# Ranking variants of a minibinder against a bacterial PaaI family thioesterase

Target, a PaaI family thioesterase: MTKNLLDMMRNRSDQTILRTLGIEIEAAEPERVVLSMQVDERHHQYTGLLHGGVSVVLAETAASIGAALNTDLSRYTPVGVEINANHLRSVTGGRVTAEAKPVYKGRQITVWAIEIRDERERLVCISRCTLAFKPGSALAPEA

Starting binder, 71 residues: SNPSMMVVILLQTAYDNGKKDKKAGIALAKEAKAVDKPLAIRMLKEGVKKSKERGKTEEAKYYEMFLKAVQ

Predicted complex (target, then binder):
């Protein structure tokens, strides 16, 4: 028996980059998506700091889930258009948390703001991500 | 929001698992039917159509199998 959407999303994520990077879905709501990740060697760049690109993966993932929660996936597929990020604090370990909230929810595009914080709730990264709602069912997305 | 994300996840999982175990795939498609039957049928019909248009004949066969099971 299917339990709830969050559990279903967690189960599906085991077949994605979320498993590869150890990204956990903490909350998934139309107005708020929260992801977390335990930083370790998988996430390090050359000198042992959390790779800024991994923060961007975390941010884009959160925004993409937010977009999907705000559209009819039988008719539209959210696709990323642009992401930007400012990396504000170095991290070597510990858990980081990404919180995404919508800035704009239109018919054709949505814009999300993401803040990534360390265990002391200090800003590690701020990001904005734009997604477009491409016509077509998410079941058979265009390659 | 609403049932579309639940149905999409179930049908995507039905395809991925069905490639290894057809009974498991059909069971998941029936779970999608239980969530929202008209939506599951519409999505499966679109899946068949798009898969055929793209030359993905194996994918289309699985969506057709699921469609028969949920109608």
């Amino acid at each position: 028996m299917t339990k709830n959407l969050l559990d279903m999303m967690r189960n599906r994520s085991d077949q994605t980059i979320l498993r590869t990077l150890g990204i956990e879905i903490e909350a998934a709501e139309p107005e708020r998506v929260v992801l977390s990740m335990q930083v370790d060697e998988r996430h390090h760049q050359y000198t042992g700091l959390l790779h800024g690109g991994v923060s961007v993966v975390l941010a884009e993932t959160a925004a993409s889930i937010g977009a999907a929660l705000n559209t009819d996936l039988s008719r539209y597929t959210p696709v990323g258009v642009e992401i930007n990020a400012n990396h504000l604090r170095s991290v070597t370990g510990g858990r980081v948390t990404a919180e995404a909230k919508p800035v704009y929810k239109g018919r054709q595009i949505t814009v999300w703001a993401i803040e990534i914080r360390d265990e002391r709730e200090r800003l590690v990264c701020i990001s904005r991500c734009t997604l477009a709602f491409k016509p077509g069912s998410a079941l058979a997305p265009e390659a | 929001s609403n049932p579309s994300m639940m149905v999409v996840i179930l049908l995507q999982t039905a395809y991925d698992n069905g490639k290894k175990d057809k009974k498991a795939g059909i069971a998941l498609a029936k779970e999608a039917k239980a969530v929202d039957k008209p939506l599951a049928i519409r999505m499966l019909k679109e899946g068949v159509k798009k898969s055929k248009e793209r030359g993905k004949t194996e994918e289309a066969k699985y969506y057709e199998m699921f469609l028969k099971a949920v109608q």

## The site

The site has a helical part, including target L5, M8, M9, R12, A68 and L69, and two loop stretches, one around L73 and the other around L139. Binder helix 1 lies against the helical part and reaches both loops. Helix 3 runs along the loops, and helix 4 contributes a tyrosine.

All structures and outcomes here are computed, so each verdict reflects a modelled interface rather than a laboratory measurement. Each design makes one change to the reference, the best design so far, which is initially the starting binder.

## E31Y

Binder E31, in helix 2, has no consistent contact with the target. With tyrosine there, the design ranks far worse, and its placement on the target becomes uncertain. The contacts do not explain this result.

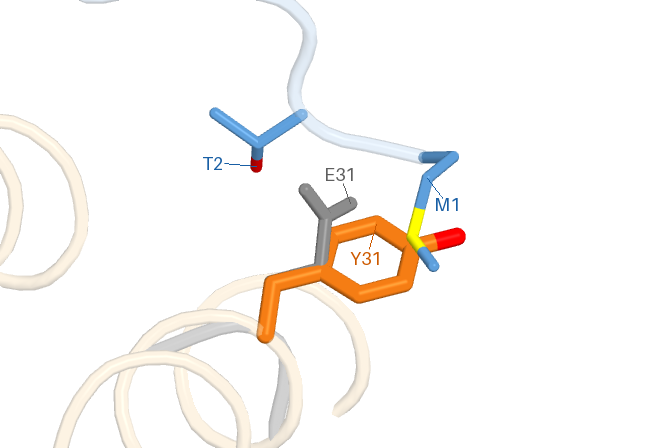
E31Y overlaid on the reference pose near target M1 and T2, with the old side chain gray, the new one orange and target residues blue. Here and below, any dashes link polar atoms that lie close in one sampled model; only those that persist from model to model count as bonds in the text.

## R42P

In helix 3, binder R42 hydrogen-bonds to target S74 and sits near the like charge of target R75. Proline is predicted to be very damaging. No reliable binding pose emerges, plausibly because proline both removes the hydrogen-bonding side chain and disrupts the helix backbone.

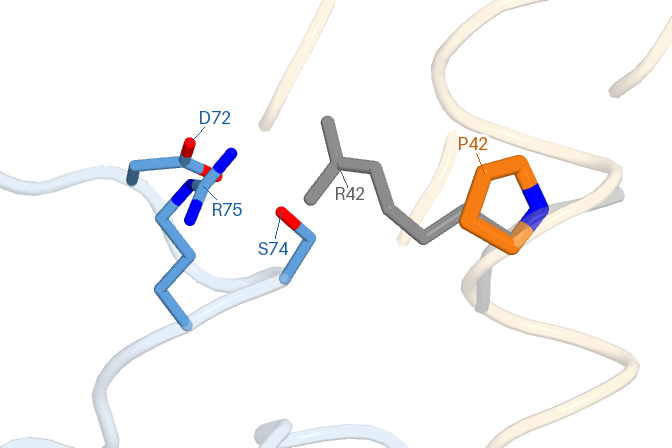
R42P overlaid on the reference pose, with target D72, S74 and R75.

## M5I

Binder M5, in helix 1, nestles among target L5, M9, A68, L69 and L73. Changing it to isoleucine is predicted to be tolerated, with essentially the same rank. I5 keeps these partners except M9, while binder M6 loses touch with target L5. The remaining hydrophobic packing apparently suffices here, but the reference retains methionine.

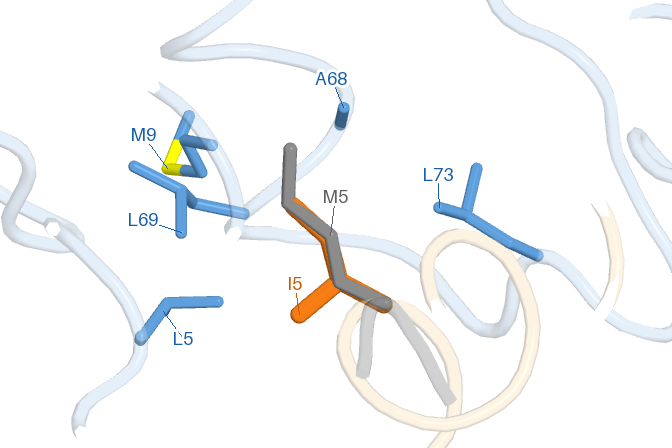
M5I among target L5, M9, A68, L69 and L73.

## L11M

Binder L11, also in helix 1, rests against target L139. The calculation strongly disfavors methionine and no longer settles on a complex. Both side chains are hydrophobic, so leucine's branched shape may be what matters.

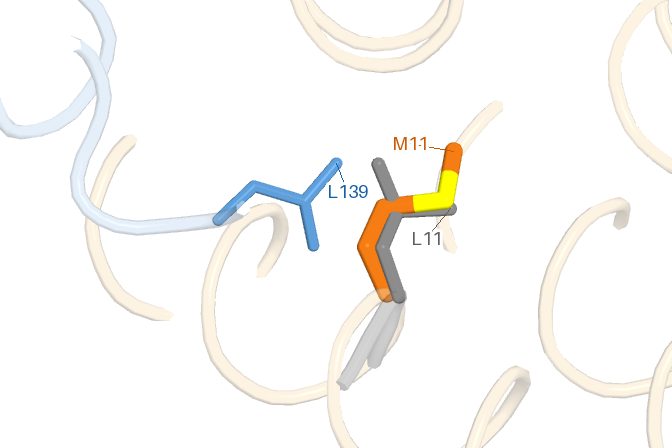
L11M overlaid on the reference pose beside target L139.

## E59A

Binder E59, in helix 4, has no regular partner on the target. Alanine leaves the ranking about level and is not carried forward. A59 makes no stable contact either, which probably explains the indifference, although binder N2 gains a hydrogen bond to the backbone of target A68.

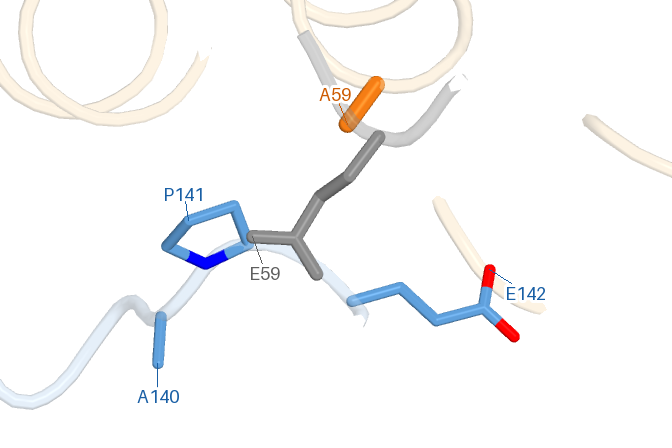
E59A with target A140, P141 and E142.

## M5Q

Glutamine replaces binder M5 in its hydrophobic cluster, which includes target L5, L69 and L73. Predicted binding is weaker, and the pose is uncertain. Glutamine is close to methionine in length, but its polar amide is probably costly to bury among these side chains.

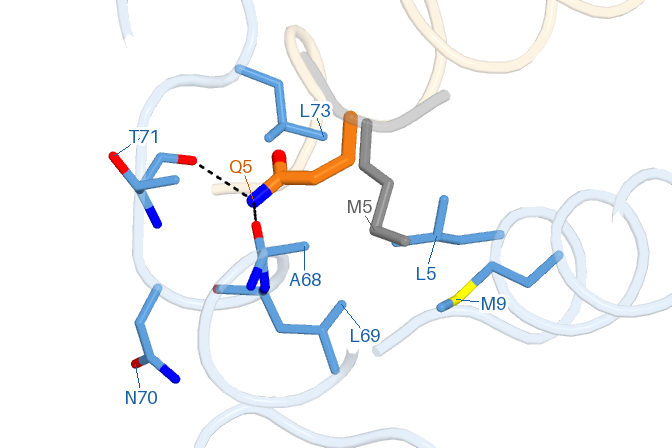
M5Q with target L5, M9, A68, L69 and L73.

## L11S

This change puts serine in place of binder L11, the neighbor of target L139. The design ranks worse and has no well-defined bound position. A small polar side chain presumably cannot supply leucine's nonpolar packing.

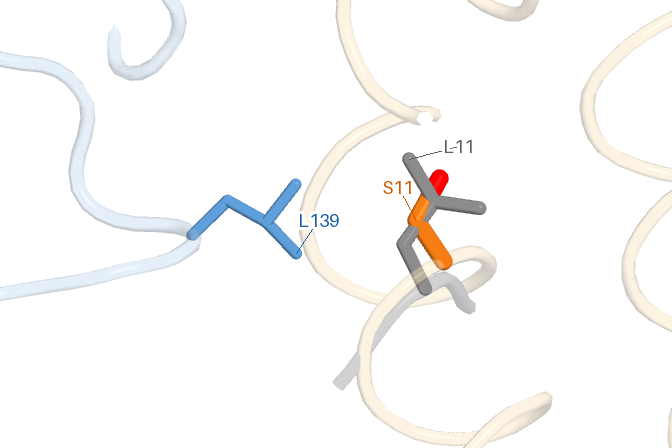
L11S next to target L139.

## R54F

Binder R54, in helix 3, hydrogen-bonds to the backbone of target A140 and P141 and leans on E142. Phenylalanine is expected to reduce affinity sharply. The complex becomes unreliable, perhaps because a phenyl ring cannot donate the hydrogen bonds that hold this loop.

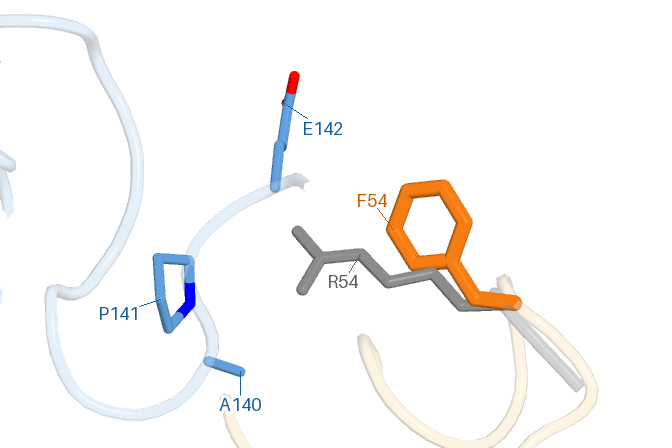
R54F overlaid on the reference pose, with target A140, P141 and E142.

## Y63H

From helix 4, binder Y63 presses against target L139. Histidine ranks far worse, leaving no trustworthy pose to inspect. Its smaller, more polar ring may cover the target leucine poorly or give less support to the binder's own fold.

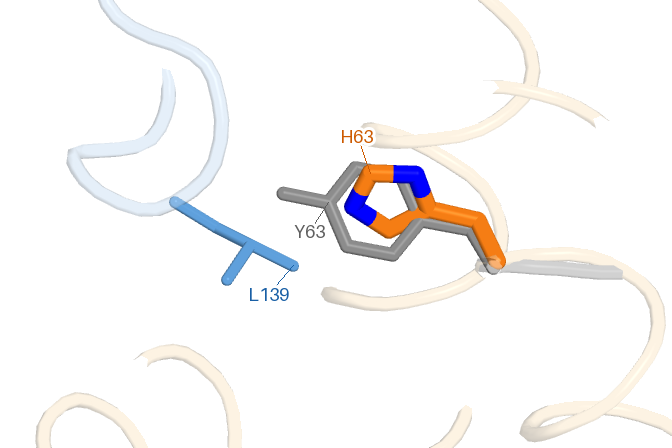
Y63H overlaid on the reference pose near target L139.

## L39A

Binder L39, in helix 3, contacts target S74. Shortening it to alanine is expected to enhance affinity greatly, and this design becomes the reference.

A39 only grazes S74, but contacts appear elsewhere: binder N2 meets target L69, binder R42 adds packing against target S74, and binder E46 reaches target G136. A likely reading is that the bulky leucine crowds a polar loop, and trimming it lets the surrounding surfaces settle together.

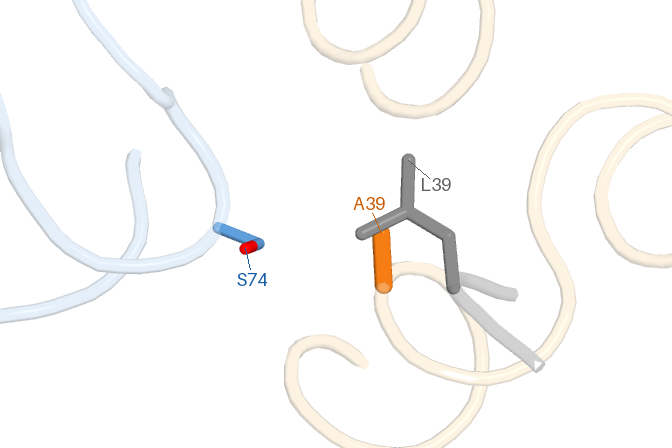
L39A beside target S74.

## M5I with L39A

Isoleucine again replaces binder M5, which still touches target L5, M9, A68, L69 and L73 in the reference carrying A39. This time predicted binding is much weaker, and the binder cannot be placed with confidence. The adjusted fit may depend more on methionine's flexibility, though the contacts do not establish this. A change tolerated in one background needs retesting in another.

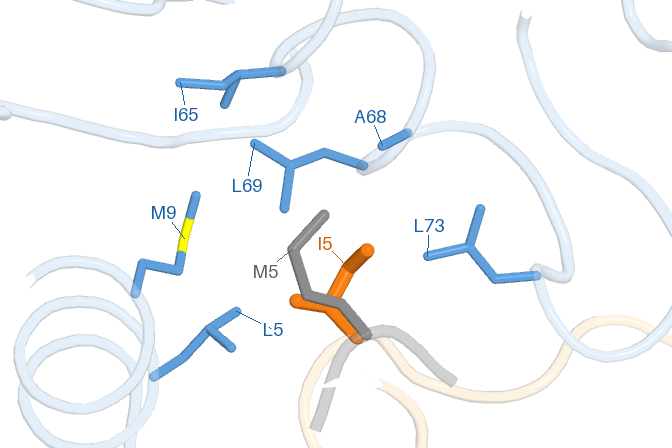
M5I overlaid on the reference pose among target L5, M9, I65, A68, L69 and L73.

## D16K

Binder D16, in helix 1, forms a salt bridge with target R12. Reversing its charge with lysine makes little difference to the ranking, so the reference keeps D16. K16 loses the bridge and lies against target Q15 instead. Either the bridge contributes little or the new contact offsets its loss.

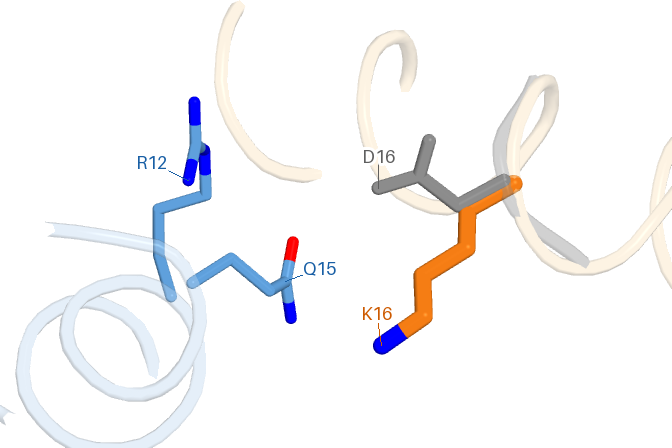
D16K with target R12 and Q15.

## L11W

Tryptophan takes the place of binder L11 against target L139. It is strongly disfavored by the calculation, with no dependable arrangement of the two chains. Since flexible, small and bulky replacements all rank worse, this position seems to need leucine's particular size and shape.

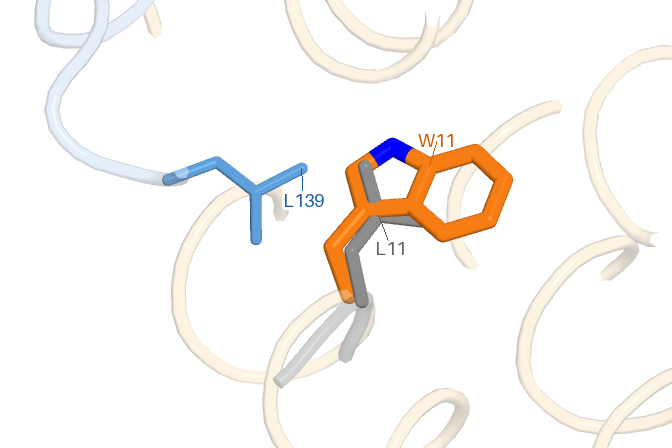
L11W overlaid on the reference pose, with target L139.

## T13D

Binder T13, in helix 1, only brushes target R12. With aspartate, the design ranks better and becomes the reference, now carrying L39A and T13D. D13 forms a salt bridge with R12, so the gain probably comes from turning a marginal contact into a pairing of opposite charges.

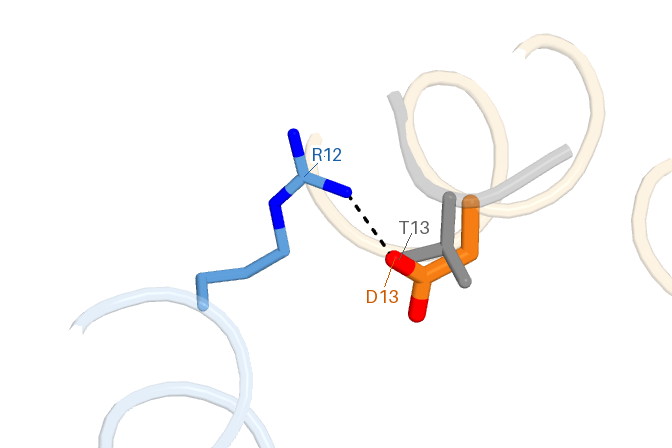
T13D beside target R12.

## R42W

Binder R42 now hydrogen-bonds to target S74 and lies against both S74 and R75, despite the latter's positive charge. Tryptophan is expected to reduce affinity.

W42 still touches both residues and bonds to the S74 backbone. However, binder E46 loses its contact with target G136 and its hydrogen bond to the backbone of target S137. Those losses may outweigh any relief from charge repulsion.

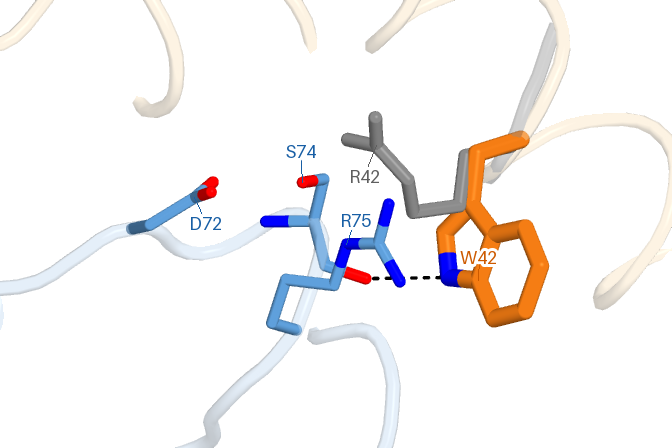
R42W with target D72, S74 and R75.

## N2P

At the start of helix 1, binder N2 hydrogen-bonds to the backbone of target T71. Proline is predicted to be advantageous, and the change joins the reference.

P2 sits against target P30 and L69, while the backbone of binder S1 gains hydrogen bonds to the backbones of target A68, L69 and T71. Proline is well accommodated at the beginning of a helix, and its rigidity may position the binder's terminus for these bonds.

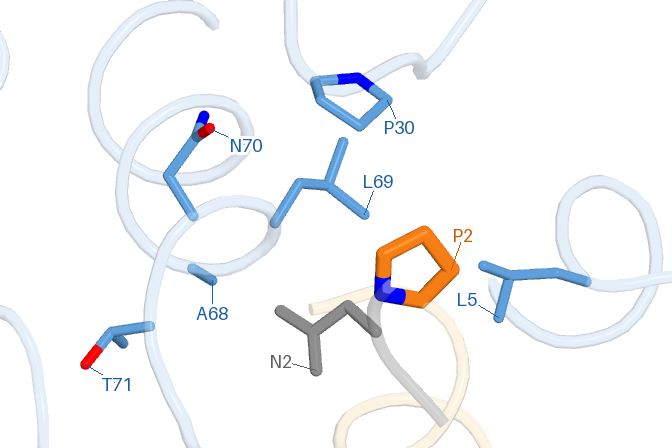
N2P with target L5, P30, A68, L69, N70 and T71.

## The resulting design

The best design combines L39A, T13D and N2P. It ranks far better than the start, and its interface is predicted with confidence.

Final sequence: SPPSMMVVILLQDAYDNGKKDKKAGIALAKEAKAVDKPAAIRMLKEGVKKSKERGKTEEAKYYEMFLKAVQ

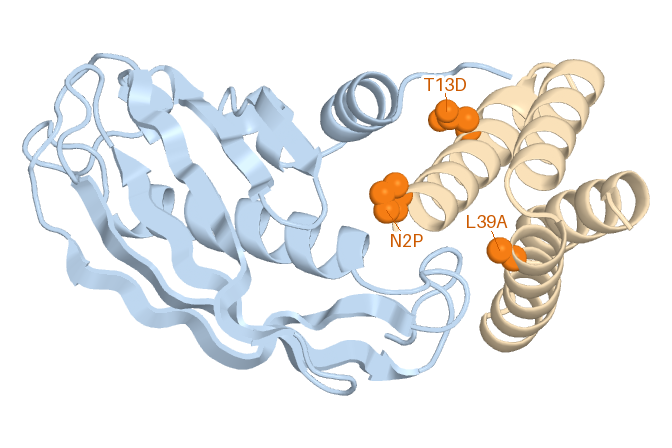
The whole final complex, with the target pale blue, the binder pale orange and side chains that differ from the start as orange spheres.

## What this target wants from a binder

The predictions favor a hydrophobic face on helix 1, with binder M5 among target L5, M9, A68, L69 and L73, and binder M6, I9 and L10 around target M8. Glutamine is disfavored at position 5, and isoleucine is tolerated only in the starting background. Target L139 is covered by binder L11, M43 and Y63, and the leucine and tyrosine outrank every replacement tried.

Around this core, the calculation favors well-placed polar groups. Binder D13 pairs with target R12, whereas the acid at position 16 appears dispensable. Arginine is preferred at binder positions 42 and 54, where it hydrogen-bonds to the target loops. A small side chain suits binder position 39, and proline suits position 2.

The predictions argue against proline or tryptophan at binder position 42, phenylalanine at 54 and leucine's bulk at 39. They also caution against assuming that a residue without contacts is free to change. Binder E59 accepts alanine, but tyrosine is strongly disfavored at binder E31, which forms a salt bridge with target K3 in the final model.